Q: What surface does the nanobody cover on its target, a NifU family protein? Here are the sequences.

Target: MSMNEKISKVLSEKVNPVLASHFGGIKLTKFENGIAYVKMTGECSTCPSAQFIIEDVVKGIVMQEVPEVKDIVLDMSVDEELLDMARKILNKEKR

Starting nanobody: QVKLEESGGGLVQAGGSLRLSCAASERILGIIIMAWFRQAPGAEREFVAVIWWRSGVTYYADSVKGRFTISRDNAKVTVYLQMNNLKREDTAVYFCAVRTEPSSTFGESTFRYWGQGTQVTVSS

The predicted pose of the binder on its target:
Amino acid sequence: MSMNEKISKVLSEKVNPVLASHFGGIKLTKFENGIAYVKMTGECSTCPSAQFIIEDVVKGIVMQEVPEVKDIVLDMSVDEELLDMARKILNKEKR
Amino acid sequence: QVKLEESGGGLVQAGGSLRLSCAASERILGIIIMAWFRQAPGAEREFVAVIWWRSGVTYYADSVKGRFTISRDNAKVTVYLQMNNLKREDTAVYFCAVRTEPSSTFGESTFRYWGQGTQVTVSS
Repeated sequence: MSMNEKISKVLSEKVNPVLASHFGGIKLTKFENGIAYVKMTGECSTCPSAQFIIEDVVKGIVMQEVPEVKDIVLDMSVDEELLDMARKILNKEKR
Repeated sequence: QVKLEESGGGLVQAGGSLRLSCAASERILGIIIMAWFRQAPGAEREFVAVIWWRSGVTYYADSVKGRFTISRDNAKVTVYLQMNNLKREDTAVYFCAVRTEPSSTFGESTFRYWGQGTQVTVSS
């Protein structure tokens, strides 16, 4: 099982169930040099007030279950699907 | 000086239940996590359950998931551990701990305040 698969499994099976009643979910975007980059999904994906709590919870669980992960970074970038939709809207309005 | 005081330990038959409590002697500022750890004879201290103080999110070691429930009372600065369906393997000294600074793991070195421990003994 690759590190990406192992981390994603922990997120889906252990992290997301505990976040679901309080916040949205979280997904792995990449794992490089011991750092897992993660992105919020769902309703609170852009809630800055929740960011510190989510980072602490995700770090605690993931690094407990996958010791090879040295750090977690919350990626605040916009979902590519949302970005593509925004680009289509802006292009239509310009025409 | 902050002191954590556990209570509720004792001797119980396998399949039984106990409820542990841990209270702080005075207000602790900046609580991030309150947690329960345990140490069986001859073993290293291990994580049992945590509760993130502000959000109420909980997380459990696999060995106790579904049997133990951590909860809190923010006003009293008190954390509880309801232990159901106890097994001989749960025999240990149980410690309450508080973390007030961000950290990367549930390692015991990341927790600033500790209780003295309360003994739980599960007989066959």

A: The modelled site is a mostly helical patch that mixes hydrophobic and charged side chains, although the starting nanobody has no reliable placement on it. Structures here are computed rather than measured, as is every verdict on whether a swap strengthens, weakens or maintains binding. Numbering runs sequentially along each chain, without an antibody scheme. Swaps are always in the nanobody, and each candidate is compared with the reference, the best design so far.

Q: What does p.Trp52Ser do in CDR2?

A: The tryptophan has no dependable contacts to start from, and the candidate ranks lower. Its placement stays uncertain, though serine plainly offers less surface for packing.

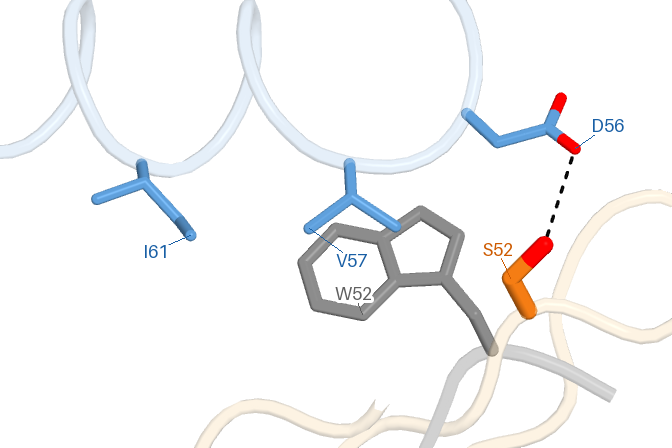
The p.Trp52Ser swap near target Asp56, Val57 and Ile61, with the old side chain gray, the new one orange and target residues blue. Each close-up shows one of several predicted models, with close polar atoms joined by dashes; some don't hold up in repeat predictions, and the text doesn't count them.

Q: And p.Val57Tyr/p.Ser104Glu, in CDR2 and CDR3?

A: Neither original residue has a known partner. Computed binding goes down, with no settled pose to explain why.

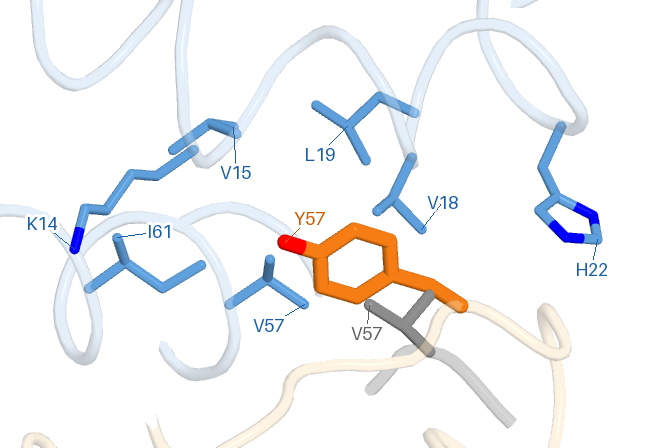
The p.Val57Tyr swap with target Val18, Leu19 and His22.

Q: What about p.Trp52Tyr/p.Ser104Leu?

A: The old contacts are again unknown. This pair underperforms in silico and remains unplaced, so neither swap can be singled out.

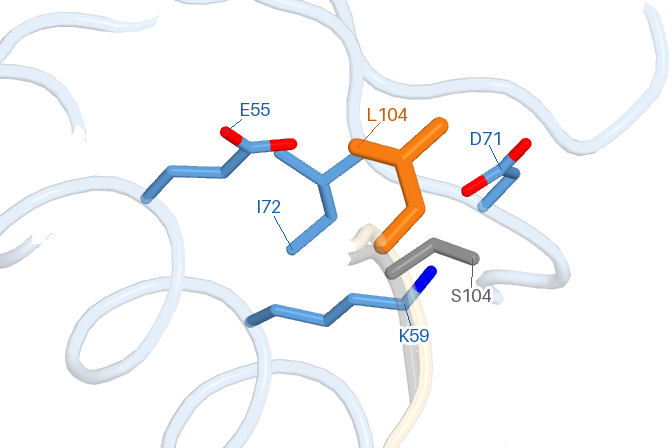
The p.Ser104Leu swap near target Glu55 and Lys59, with the old binder laid onto the new pose.

Q: How does p.Ile32Leu fare in CDR1?

A: The isoleucine has no established contact, and the ranking is about the same. Leucine only shifts a side-chain branch, and the pose remains unresolved.

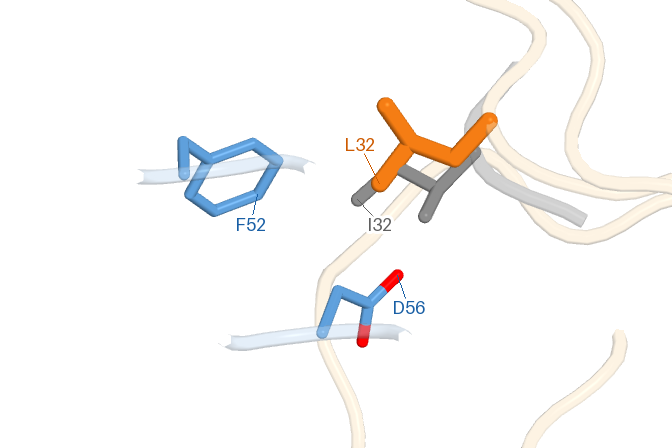
The p.Ile32Leu swap beside target Phe52 and Asp56.

Q: What comes of p.Arg54Val/p.Val57Pro/p.Tyr59Arg?

A: These CDR2 residues have no assignable partners. The candidate is predicted to bind more weakly, again without a trustworthy pose. Proline might constrain the loop, but charges move too.

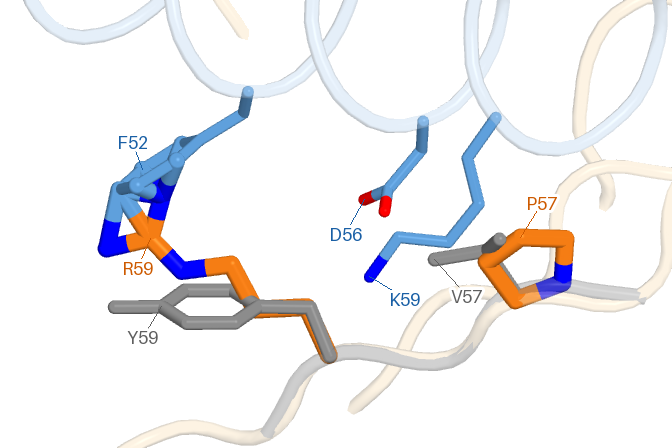
The p.Val57Pro/p.Tyr59Arg swaps near target Phe52, Asp56 and Lys59, with the old binder laid onto the new pose.

Q: And p.Ser55Gly/p.Arg99Ser/p.Phe106Ile?

A: They span CDR2 and CDR3, with no known contacts. Computed binding is essentially unchanged and placement is still unclear, so the reference stays.

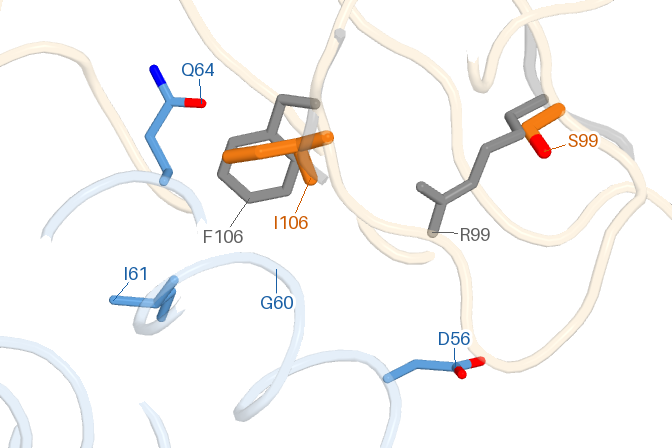
The p.Arg99Ser/p.Phe106Ile swaps with target Asp56, Gly60, Ile61 and Gln64.

Q: What if p.Ser103Phe/p.Phe106Ser moves the aromatic ring along CDR3?

A: What either residue originally touches is uncertain. The result ranks lower, and no firm pose emerges to supply a reason.

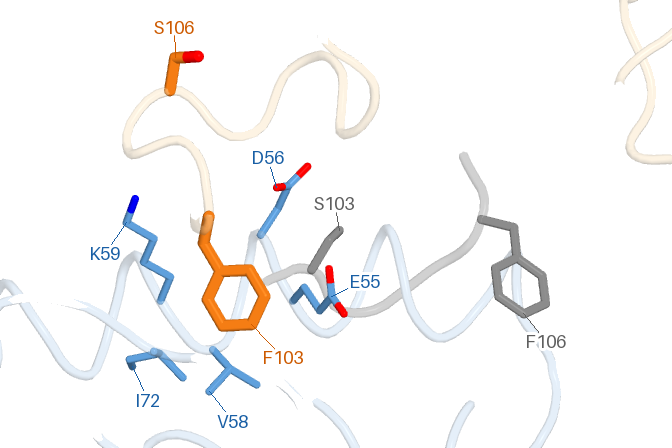
The p.Ser103Phe/p.Phe106Ser swaps near target Glu55, Asp56 and Lys59, with the old binder laid onto the new pose.

Q: What does p.Phe106Asn do alone?

A: It replaces that same unplaced ring with a polar amide, and the candidate underperforms in silico. Hydrophobic bulk may matter here, though no reliable contacts confirm it.

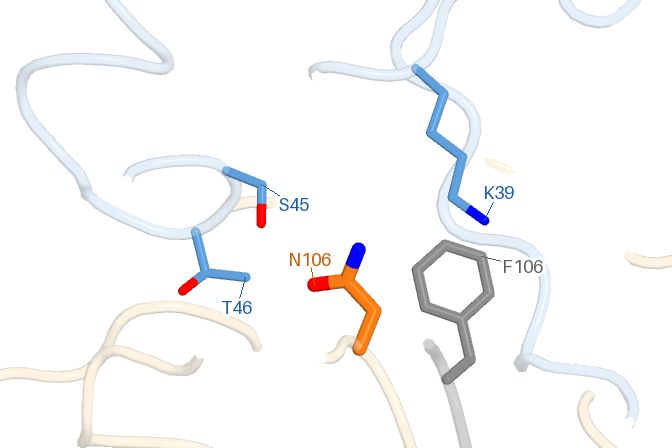
The p.Phe106Asn swap near target Lys39, Ser45 and Thr46, with the old binder laid onto the new pose.

Q: How about p.Val57Leu/p.Ser103Ala?

A: Neither old residue has a defined partner. The pair ranks higher and becomes the reference, now with a credible pose. Nanobody Leu57 rests against target Val18, His22 and Phe23, while its Ala103 grazes target Asp56. Leucine's extra reach may suit that largely hydrophobic patch, but the two swaps share the credit.

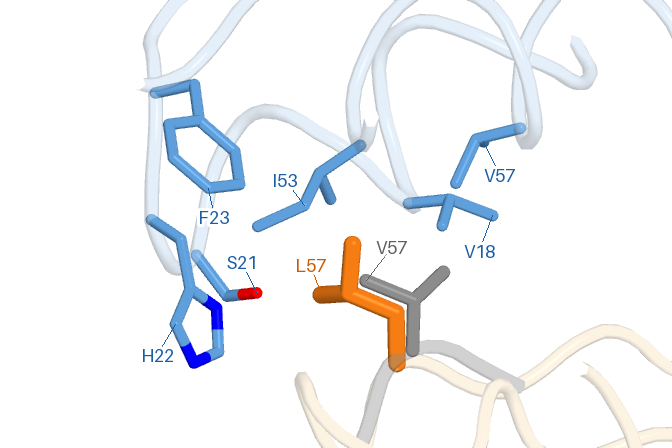
The p.Val57Leu swap with target Val18, His22 and Phe23.

Q: What happens with p.Trp52Met/p.Phe106Leu?

A: In the reference, the tryptophan hydrogen-bonds to target Asp56 and lies against it, Val57 and Ile61. The phenylalanine covers target Gly60, Ile61 and Gln64, with a backbone hydrogen bond to that glutamine. Computed binding falls sharply and the pose becomes unreliable. Losing two broad rings and the indole's hydrogen-bond donor is a plausible cause.

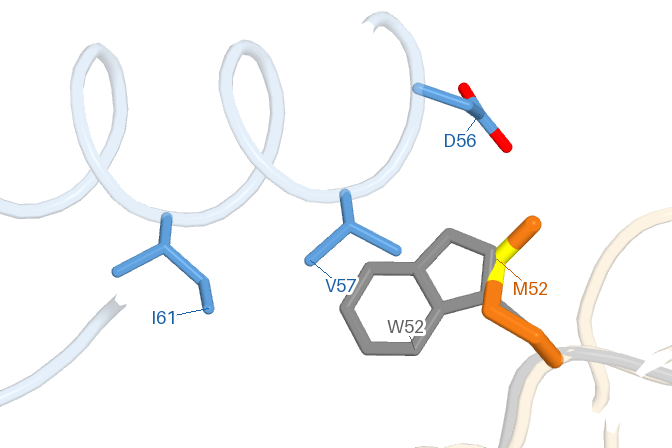
The p.Trp52Met swap near target Asp56, Val57 and Ile61, with the variant laid onto the earlier design's pose.

Q: And p.Ile33Ala in CDR1?

A: This isoleucine makes no persistent contact with the target. The candidate ranks far lower and loses its defined placement, which the contacts do not explain.

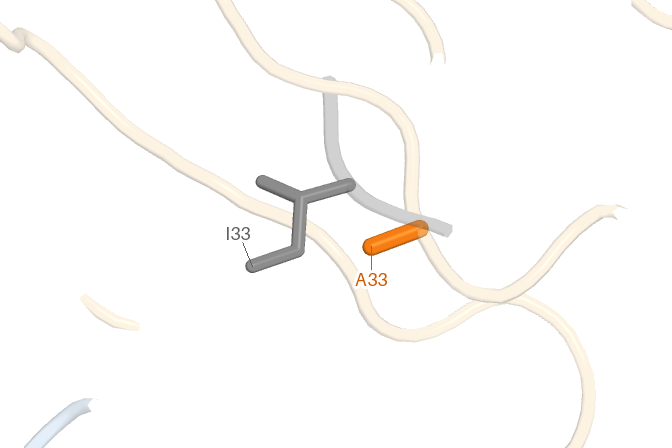
The p.Ile33Ala swap, with no target residue close enough to be drawn.

Q: What about p.Ser104Val/p.Phe106Leu?

A: The serine sits against target Met63, and the phenylalanine over target Gly60, Ile61 and Gln64. Predicted binding is much weaker, with no dependable pose. Leucine may cover that surface less well than a flat ring, though valine could also contribute.

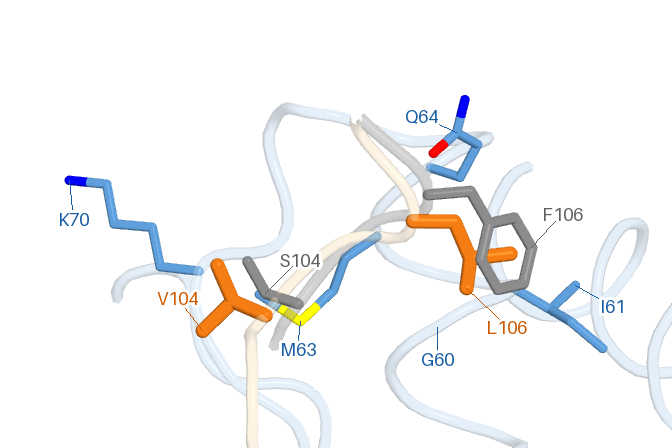
The p.Ser104Val/p.Phe106Leu swaps with target Gly60, Ile61, Met63 and Gln64.

Q: And p.Leu57Phe/p.Phe106Ile?

A: The leucine meets target Val18, His22 and Phe23, and the phenylalanine has the partners just described. This candidate underperforms badly in silico and cannot be placed with confidence. A ring may crowd position 57 or be missed at 106, although an earlier combination containing p.Phe106Ile ranks level with the unplaced starting design.

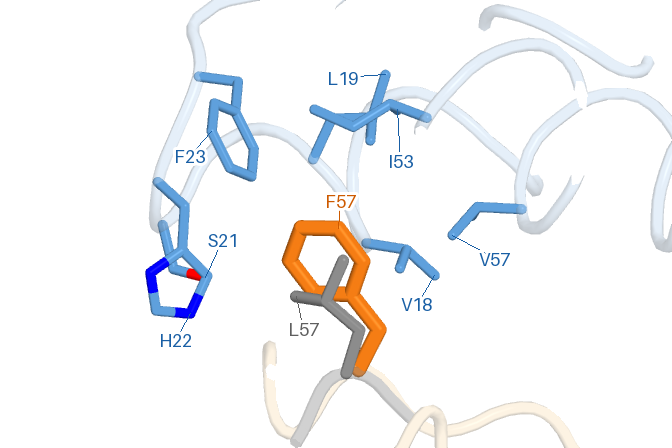
The p.Leu57Phe swap with target Val18, His22 and Phe23.

Q: What does p.Tyr59Phe do?

A: The CDR2 tyrosine leans on target Lys14 and Ile61 and hydrogen-bonds to target Glu65. Computed binding drops steeply, and the pose turns uncertain. Only the hydroxyl is removed, suggesting that its polar bonding matters in this reference.

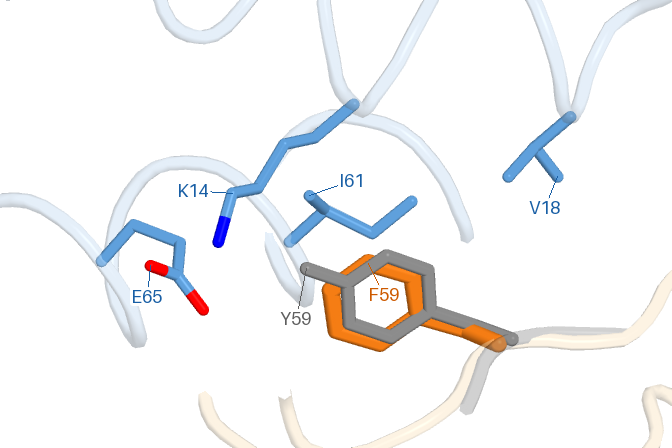
The p.Tyr59Phe swap with target Lys14, Val18, Ile61 and Glu65.

Q: How does p.Ser55Leu/p.Thr105Ser fare?

A: The CDR2 serine just brushes target Ile53, and the CDR3 threonine contacts target Met63. The pair ranks far higher and is the new reference. Nanobody Leu55 packs against target Phe23 and Ile53, while its Ser105 lightly meets target Gly60 and Gln64.

The nanobody's Ile32 also gains target Phe52, and its Arg54 gains target Ile53. Its Leu57 gives up target Phe23, and its framework Asp62 comes near the like-charged target Glu65. Added hydrophobic burial probably outweighs those costs, though neither swap is isolated.

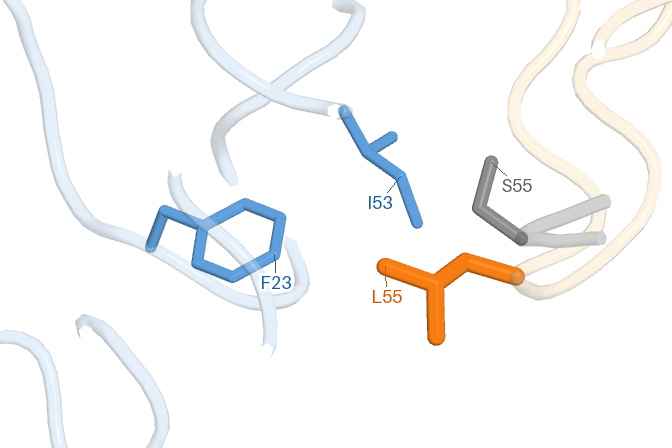
The p.Ser55Leu swap with target Phe23 and Ile53.

Q: What about reversing a charge with p.Arg54Asp?

A: The arginine lies along target Ile53. The ranking hardly moves, so arginine stays. Aspartate only skims that isoleucine, and nanobody Tyr59 loses target Lys14, but nanobody Asp62 is no longer close to target Glu65. These effects may cancel.

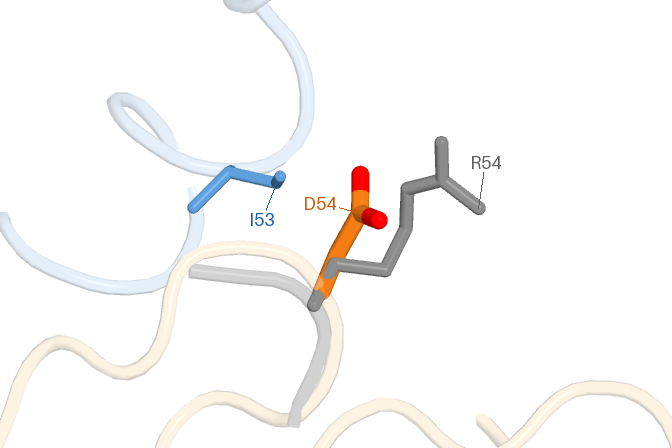
The p.Arg54Asp swap beside target Ile53.

Q: What does p.Ile32Leu do in this background?

A: The isoleucine now contacts target Phe52. The candidate outperforms the reference in silico and replaces it. Leucine reaches both target Phe52 and Asp56, nanobody Trp52 trades target Ile61 for Ile53, and nanobody Leu55 gains a backbone hydrogen bond with target His22. The nanobody's Phe47 and Tyr59 lose target Gln64 and Lys14, respectively. This swap is neutral in the starting design, so its shape may help only once the loops are seated.

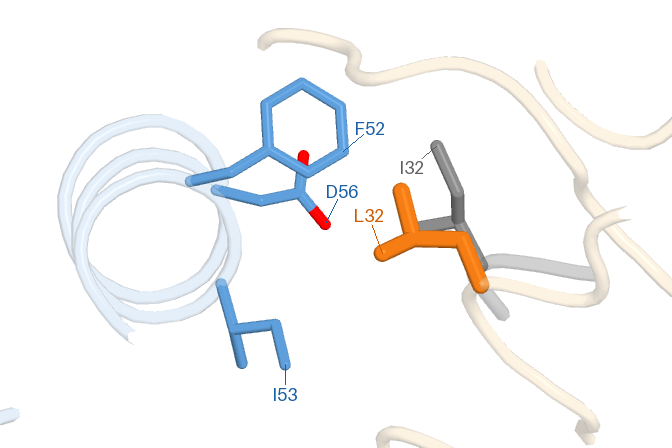
The p.Ile32Leu swap with target Phe52, Ile53 and Asp56.

Q: And p.Ile31Leu/p.Ile33Ala/p.Thr100Leu?

A: Nanobody Ile31 in CDR1 and Thr100 in CDR3 have no lasting target contacts, and its Ile33 grazes target Asp56. The candidate is predicted to bind more tightly and is carried forward. Of the new residues, only Leu100 touches the target, lightly, at Phe52.

Elsewhere, nanobody Leu32 gains target Ile53, its Pro102 gains target Asp56, and its Ala103 forms a backbone-to-backbone hydrogen bond with target Gly60. The loops may be settling more closely. Since p.Ile33Ala alone ranks far lower in an earlier reference, its effect appears to depend on context.

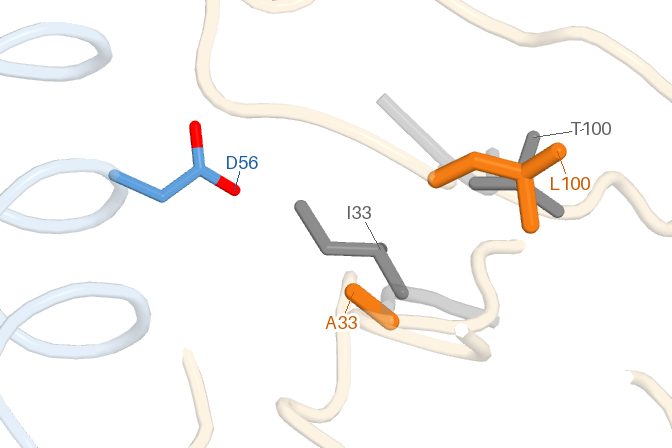
The p.Ile33Ala/p.Thr100Leu swaps with target Asp56.

Q: Which design is best overall?

A: The one carrying p.Ile31Leu/p.Ile32Leu/p.Ile33Ala/p.Ser55Leu/p.Val57Leu/p.Thr100Leu/p.Ser103Ala/p.Thr105Ser. It ranks far above the start and has a confidently predicted interface.

Its sequence: QVKLEESGGGLVQAGGSLRLSCAASERILGLLAMAWFRQAPGAEREFVAVIWWRLGLTYYADSVKGRFTISRDNAKVTVYLQMNNLKREDTAVYFCAVRLEPASSFGESTFRYWGQGTQVTVSS

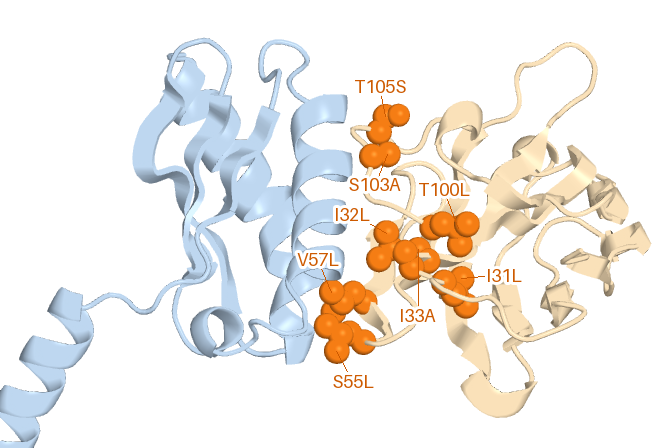
The whole final complex, with the target pale blue, the binder pale orange and side chains that differ from the start as orange spheres.

Q: What does this target want from a binder?

A: The predictions favor leucines at nanobody positions 32, 55 and 57, covering target Val18, His22, Phe52 and Ile53. They also favor keeping three aromatics: nanobody Trp52 on target Ile53, Asp56 and Val57, nanobody Tyr59 on target Val18 and Ile61, and nanobody Phe106 on target Gly60 and Ile61.

In the final model, target Asp56 receives a hydrogen bond from nanobody Trp52 and a salt bridge from its Arg99, while nanobody Asp62 pairs with target Lys14. Compact residues at nanobody positions 102 to 105 lie along the helix, with backbone hydrogen bonds from 103 and 104. Position 54 tolerates either charge tried.

The predictions argue against shrinking nanobody Trp52, replacing its Phe106 or removing its Tyr59 hydroxyl, even though that tyrosine's bond to target Glu65 is not seen in the final model. Rings at position 57 and bulkier residues at 103 or 104 also look unfavorable, though that evidence comes only from combined swaps.